# Fitting a Two-Helix Minibinder to a STAS/SEC14 Domain-Containing Protein

A surface that mixes nonpolar side chains, exposed backbone and charged groups poses a chemical problem: a binder must cover the greasy parts while paying for any water it strips from the polar ones. Here that surface belonged to a STAS/SEC14 domain-containing protein, and the binder was a 66-residue minibinder.

Target sequence: MITHKILTDEAVVVVIPNGPLTETDFVQLTADVDAWLATHQSLNGLLIYTKTFPGWEDFDGLLEHIKFVKDHHQKIGKVALVSDSKLATIAPRLAKHFIEAQIKTFGYDHYGSALAWLDS

Starting binder: SEERERRRREKREMADYILDMANYLKYILVEEPGEFSREDREQIARMYRIALGAVAKIERELAEEQ

A model of the two together, with the target as the first chain:
């Protein structure tokens, strides 16, 4: 379960996990990101705002998550991980084969700093 | 066909990536468990099982497509 929003002025996708990640979560995220890219060519960044990494609901959630990363990693300049969770910080290490973006971790209470860094 | 072989190759590449991910998660559980809380370790173990299940699913699909 995720909530996401594209901040138009910043060209940033904010993603907020609320429970185990599903195939539908990533299909919906992909649809919105692809619609943005059809008219804007790239994103300045992706902001992941979460207390922890909730994991995947099932195999299809994992597969669609990997597909999302594979298909979009070259179009996203920076990734801000806004979390106090150490578990969430293993995501960059899992994605290392696909990520060419800069990845930076911020404390959970530093959303504004993260957004400013993505916009810089 | 060329499309069929491309799709099969992409599935194999996905399975290999997920197996590498599973090996990394297992490494954390075996070699670095003290770096994470019990709750985090339980989540890592769930992620590991899901990763292995995804590999098995892909391999079953490849076998059924022969």
């Amino acid at each position: 379960m995720i909530t996401h929003k594209i901040l138009t002025d910043e060209a940033v996708v904010v993603v907020i996990p609320n429970g185990p990640l599903t195939e539908t979560d990533f299909v919906q995220l992909t649809a919105d990101v692809d619609a943005w890219l059809a008219t804007h060519q790239s994103l300045n960044g992706l902001l992941i705002y979460t207390k922890t990494f909730p994991g995947w609901e099932d195999f299809d959630g994992l597969l669609e998550h990997i597909k999302f990363v594979k298909d979009h990693h070259q179009k996203i300049g920076k990734v801000a991980l806004v979390s106090d969770s150490k578990l969430a910080t293993i995501a960059p290490r899992l994605a290392k084969h696909f990520i060419e973006a800069q990845i930076k971790t911020f404390g959970y209470d530093h959303y504004g700093s993260a957004l400013a860094w993505l916009d810089s | 066909s060329e499309e069929r072989e491309r799709r099969r190759r992409e599935k194999r590449e996905m399975a290999d990536y997920i197996l590498d991910m599973a090996n990394y998660l297992k490494y954390i559980l075996v070699e670095e468990p003290g770096e994470f809380s019990r709750e985090d370790r339980e989540q890592i173990a769930r992620m590991y099982r899901i990763a292995l299940g995804a590999v098995a699913k892909i391999e079953r699909e490849l076998a059924e497509e022969q």

The binder's first helix lay along the target's Ile66, Leu94, His97 and Phe98, its loop reached Lys86, and its second helix ran from Leu87 past Trp56 to Phe59. Each step altered the best binder so far, called the template. Every structure and effect on binding came from computation, not experiment.

## Step 1: Position 43

Methionine was put in place of Gln43, a second-helix residue that hydrogen-bonded to the backbone of the target's Pro54 and rested on Leu87. With this replacement, predicted binding was enhanced, and the variant became the template. Met43 lay against the target's Pro54, Gly55 and Leu87. Nonpolar coverage of this patch was apparently worth more than the hydrogen bond.

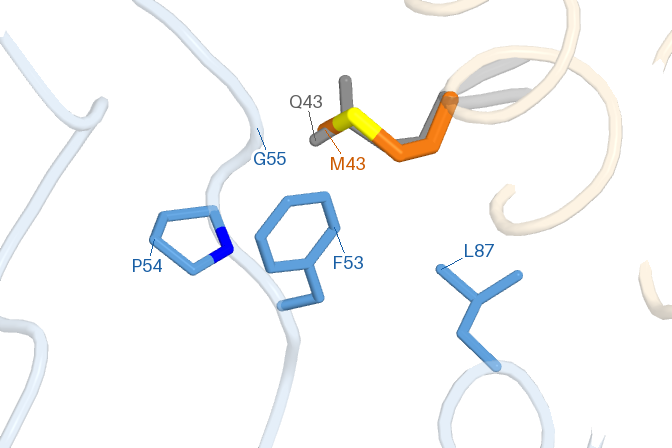
Methionine in place of Gln43 beside Pro54, Gly55 and Leu87, with the old side chain gray, the new one orange and target residues blue. In every panel, a dashed line is a polar contact in that particular model; a bond that most other predictions lack is treated as absent in the text.

## Step 2: Position 44

Valine went in place of Ile44, which also leaned on the target's Leu87. Relative to the template, this left the modelled association about the same, and isoleucine stayed. The shorter valine only grazed Leu87, perhaps at little cost because neighbouring binder residues already covered it.

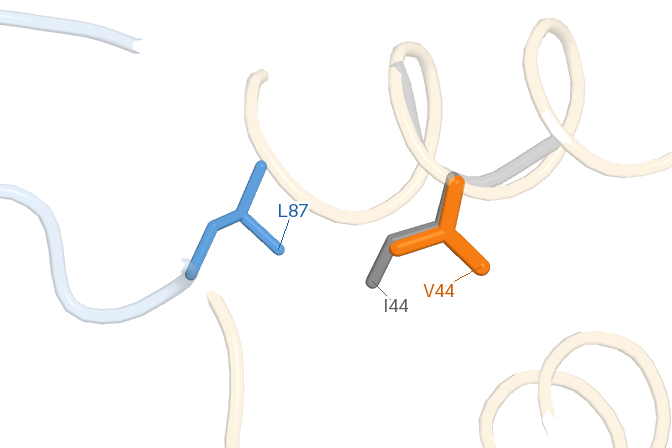
Valine in place of Ile44, near the target's Leu87.

## Step 3: Position 54

Tryptophan went in place of the binder's Ala54, which faced the target's Leu63 from the second helix. In silico, affinity fell steeply, and the replacement was dropped. Trp54 reached Leu63 and Glu64, but binder Tyr17 and Ile18 lost the target's Ile66, and Met47 lost Phe53. The large ring probably wedged the binder out of position.

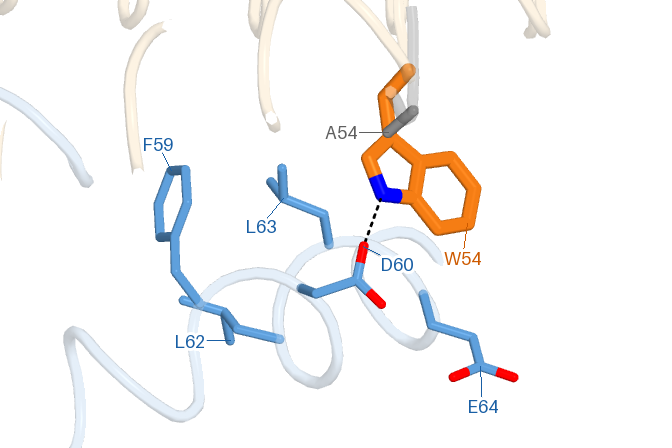
Tryptophan in place of binder Ala54, with the target's Phe59, Leu63 and Glu64.

## Step 4: Positions 43, 46 and 57

This step put lysine in place of Met43, leucine in place of Arg46 and arginine in place of Lys57. Met43 had covered the target's Pro54, Gly55 and Leu87, Arg46 had no lasting partner, and Lys57 lay on Phe59.

Predicted binding was far worse than the template's, which was retained. Lys43 hydrogen-bonded to the target's Thr52 and the Phe53 backbone, Arg57 formed a salt bridge with Asp60, and Leu46 remained unengaged. Trading nonpolar packing for polar links may have been costly, though no single replacement could be blamed.

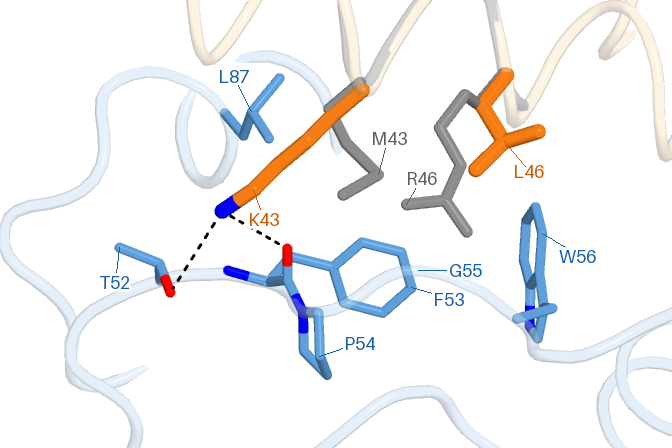
Lysine in place of Met43 and leucine in place of Arg46, near the target's Thr52, Phe53 and Leu87.

## Step 5: Position 50

Methionine went in place of Ile50, which nestled among the target's Trp56, Asp58, Phe59 and Leu62. This left the computed hold looser, so isoleucine remained. Met50 missed Leu62, and binder Tyr17 lost its contact with His97 and its hydrogen bond to the Leu94 backbone, although new contacts formed elsewhere. A branched side chain seemed to fit this hollow better than a flexible, linear one.

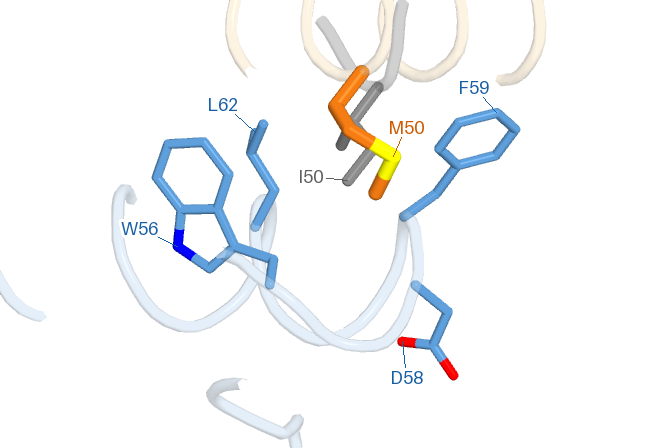
Methionine in place of Ile50, among the target's Trp56, Asp58, Phe59 and Leu62.

## Step 6: Position 43

Aspartate went in place of Met43, the residue spanning the target's Pro54, Gly55 and Leu87. With it, predicted binding was greatly reduced, and methionine was kept. The binder could not be placed reliably, so no contacts could be read. A short carboxylate would plausibly be expensive to dehydrate against nonpolar groups and backbone carbonyls.

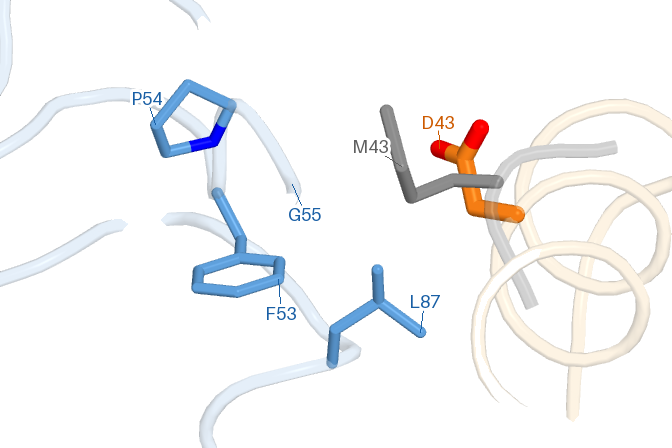
Aspartate in place of Met43, with the target's Phe53, Pro54, Gly55 and Leu87.

## Step 7: Positions 14 and 50

Arginine went in place of Met14, which touched the target's Ile66 from the first helix, together with methionine in place of Ile50, in the hollow by Trp56 and Leu62. The pair weakened the modelled association severely and was discarded. The binder sat differently, with Arg14 salt-bridged to the target's Asp60 and Glu64, and Met50 holding only Trp56. Because Met50 alone had cost less, arginine probably added to the loss by favoring an acidic patch over Ile66.

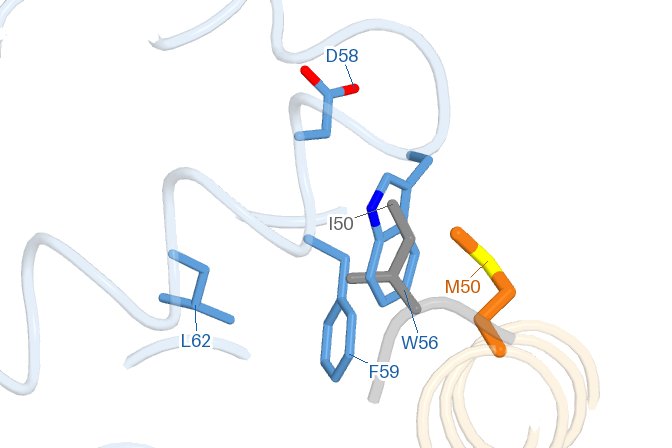
Methionine in place of Ile50, with the target's Trp56, Phe59 and Leu62.

## Step 8: Positions 17, 44 and 51

Asparagine went in place of Tyr17, leucine in place of Ile44 and phenylalanine in place of Ala51. Tyr17 had touched the target's Ile66, Leu94, His97 and Phe98 and hydrogen-bonded to the Leu94 backbone. Ile44 lay on Leu87, and Ala51 scarcely reached Leu62.

In silico, affinity rose, and all three replacements entered the template. Phe51 packed against the target's Trp56 and Leu62, Leu44 kept Leu87, and Asn17 kept His97 and Phe98, which binder Met21 now also reached. Phenylalanine may have filled a gap while the smaller asparagine made room for Met21, but their contributions were not separated.

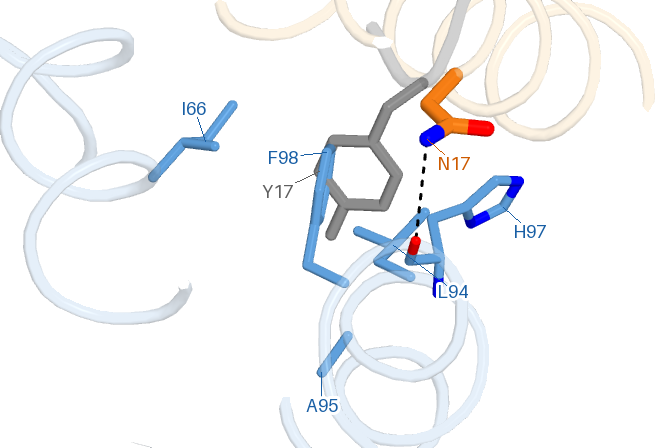
Asparagine in place of Tyr17, near the target's Ile66, Leu94, His97 and Phe98.

## Step 9: Positions 35, 36 and 40

Aspartate went in place of Glu35, tyrosine in place of Phe36 and isoleucine in place of Asp40. In the binder's loop, Glu35 had formed a salt bridge and backbone hydrogen bond with the target's Lys86, and Phe36 covered Lys86 and Leu87. Asp40, on the second helix, adjoined Leu87.

Computed binding was much poorer than that of the template, which stood. Ile40 still met Leu87, but Asp35 disengaged and Tyr36 merely brushed Ile90. The second helix also lost contacts with the target's Phe53 and Trp56, suggesting that the disturbance spread beyond the loop.

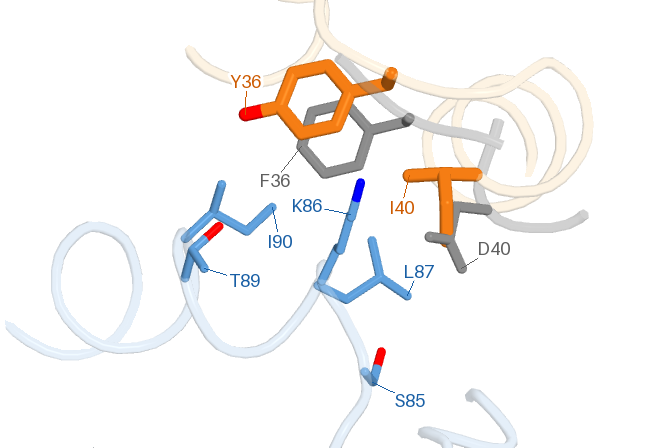
Tyrosine in place of Phe36 and isoleucine in place of Asp40, near the target's Lys86, Leu87 and Ile90.

## Step 10: Positions 24 and 43

Leucine went in place of Tyr24, which spanned the target's Ile90, Arg93 and Leu94 from the first helix. Glutamine returned in place of Met43, which by then touched Phe53 as well as Pro54, Gly55 and Leu87. These replacements left the predicted hold far looser and were not kept. Leu24 retained only Arg93, while Gln43 hydrogen-bonded to the Phe53 and Pro54 backbone. Glutamine had already fared worse than methionine, and losing the broad ring likely compounded that.

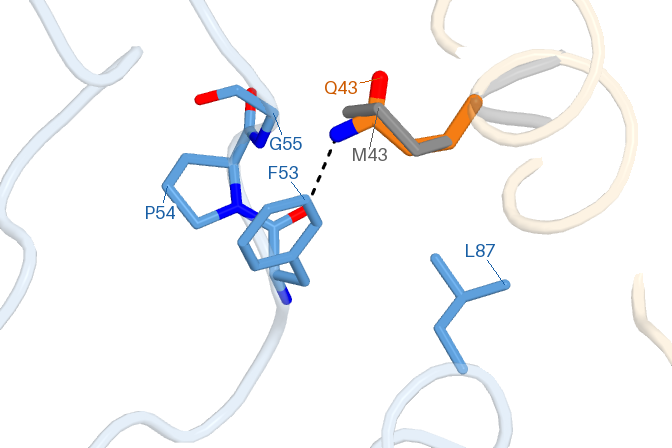
Glutamine in place of Met43, beside the target's Phe53, Pro54 and Leu87.

## Step 11: Positions 24, 35 and 36

Lysine went in place of Tyr24, glutamine in place of Glu35 and serine in place of Phe36. The tyrosine had covered the target's Ile90, Arg93 and Leu94, the glutamate paired with Lys86, and the phenylalanine lay on Lys86 and Leu87. With these applied, expected binding was sharply reduced, and the template stayed. Neither new loop residue held the target, and Lys24 sat near the target's Lys96. Lost aromatic packing and repulsion between like charges could both have contributed.

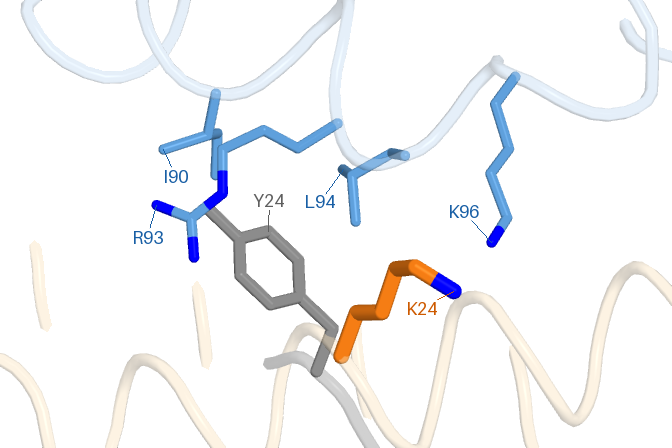
Lysine in place of Tyr24, near the target's Ile90, Arg93, Leu94 and Lys96.

## Step 12: Position 18

Methionine went in place of Ile18, a first-helix partner of the target's Ile66. It weakened the modelled association, so isoleucine was retained. Met18 kept Ile66 and added Leu62, while binder Ile28 slipped off the target's Ile90. The contacts offered no clear explanation, though fixing a flexible methionine in place can carry an entropic cost.

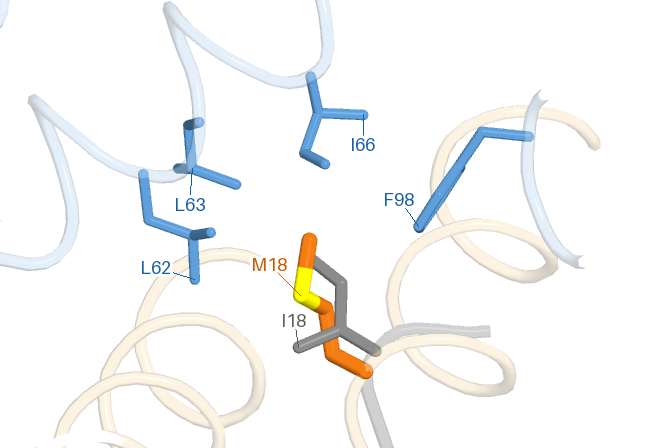
Methionine in place of Ile18, with the target's Leu62 and Ile66.

## Step 13: Positions 14 and 17

Leucine went in place of Met14, which touched the target's Ile66, and aspartate in place of Asn17, which lay against His97 and Phe98. In silico, the pair raised affinity, and both joined the template. Leu14 bridged Ile66 and Phe98, while Asp17 kept the asparagine's partners. Better nonpolar packing was a plausible reason, but the new charge may also have mattered.

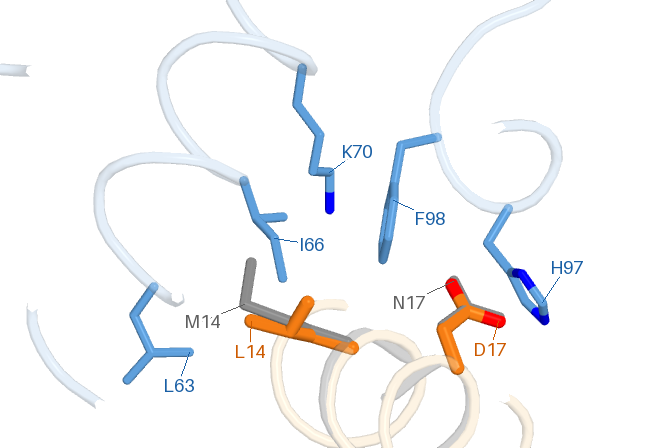
Leucine in place of Met14 and aspartate in place of Asn17, near the target's Ile66, Lys70, His97 and Phe98.

## Step 14: Positions 14 and 21

Methionine returned in place of Leu14, the bridge between the target's Ile66 and Phe98, and isoleucine went in place of Met21, which touched Leu94, His97 and Phe98. Predicted binding was worse than the template's, and neither was adopted. Ile21 kept the same partners, but Met14 lacked Phe98, and binder Tyr24 lost the target's Ile90. This fitted a preference for leucine at 14 without excluding a cost from isoleucine at 21.

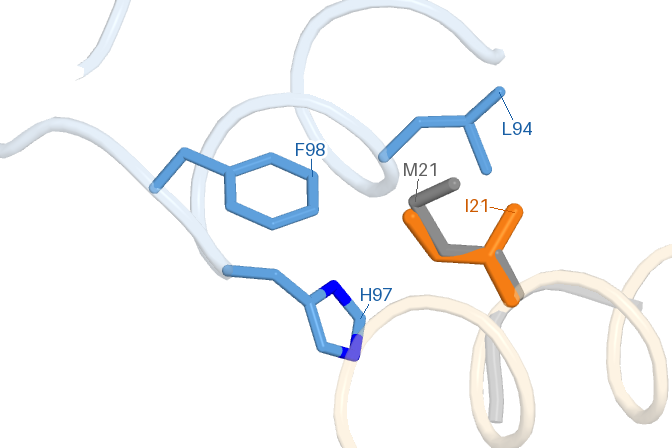
Isoleucine in place of Met21, against the target's Leu94, His97 and Phe98.

## Step 15: Positions 24, 35 and 46

Arginine went in place of Tyr24, aspartate in place of Glu35 and asparagine in place of Arg46. Tyr24 had covered the target's Ile90, Arg93 and Leu94, whereas Glu35 now only skimmed Lys86 and Arg46 had no regular partner.

The combination left the computed hold much looser and was set aside. Arg24 hydrogen-bonded to the Arg93 backbone and touched Leu94, but no longer covered Ile90, and other first-helix contacts with His97 and Phe98 were lost. Since contacts at 35 and 46 hardly changed, removing the tyrosine was the likeliest cause.

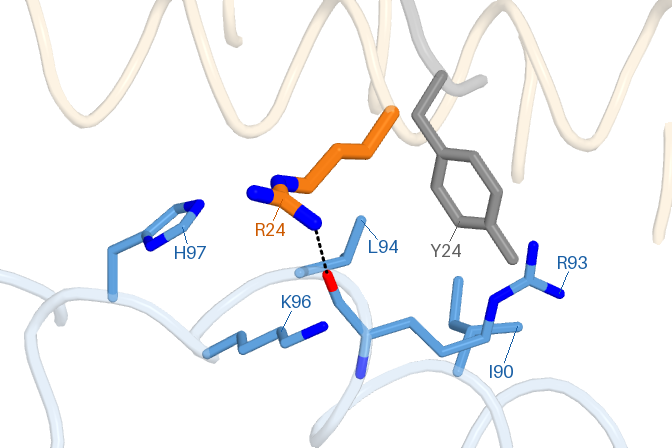
Arginine in place of Tyr24, with the target's Ile90, Arg93, Leu94 and Lys96.

## Step 16: Positions 35 and 51

Aspartate went in place of Glu35, at the fringe of the target's Lys86, and methionine in place of Phe51, which lay on Trp56 and Leu62. With both applied, predicted binding was roughly maintained, and the template was unchanged. Asp35 remained peripheral, and Met51 kept the phenylalanine's partners. Nonpolar bulk seemed to matter more at 51 than aromaticity.

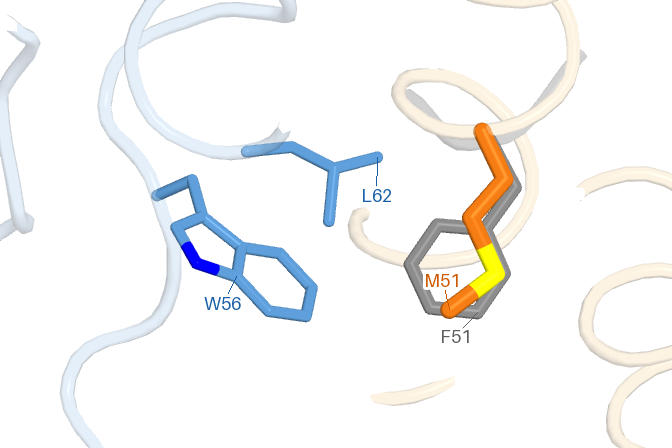
Methionine in place of Phe51, beside the target's Trp56 and Leu62.

## The resulting design

The best design was the template from step 13, carrying Leu14, Asp17, Met43, Leu44 and Phe51. It was predicted to bind far better than the starting binder, with a confidently modelled interface.

Final binder: SEERERRRREKRELADDILDMANYLKYILVEEPGEFSREDREMLARMYRIFLGAVAKIERELAEEQ

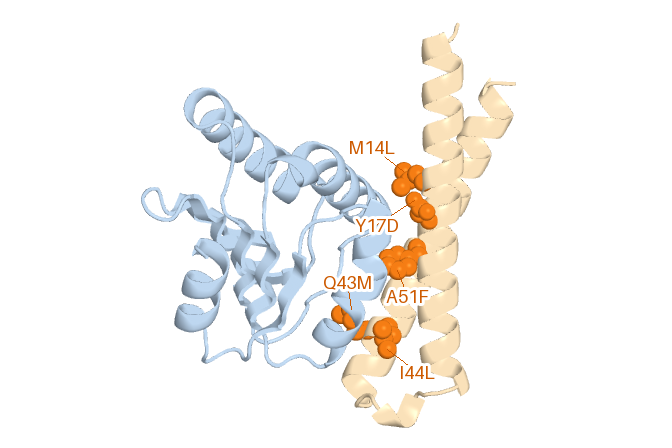
The whole final complex, with the target pale blue, the binder pale orange and side chains that differ from the start as orange spheres.

## What this target wanted from a binder

The predictions favored close nonpolar packing along both binder helices. On the first, that meant Leu14 and Ile18 against the target's Ile66, Met21 against Leu94, His97 and Phe98, and Tyr24 across Ile90, Arg93 and Leu94. A small polar side chain served at 17. Every variant lacking Tyr24 or the loop's Phe36 fared much worse, although each carried other replacements.

On the second helix, the predictions favored methionine at 43 over the target's Pro54 and Leu87, branched isoleucine at 50, and a sizeable nonpolar residue at 51 against Trp56 and Leu62. Binder Met47, never varied, covered the target's Phe53 and Trp56. Positions 35 and 44 appeared to tolerate conservative replacements.

The modelling argued against great bulk at binder position 54, methionine at 18 or 50, polar or charged groups at 43, and probably positive charge at 14 or 24. New salt bridges and hydrogen bonds repeatedly failed to make up for lost nonpolar packing.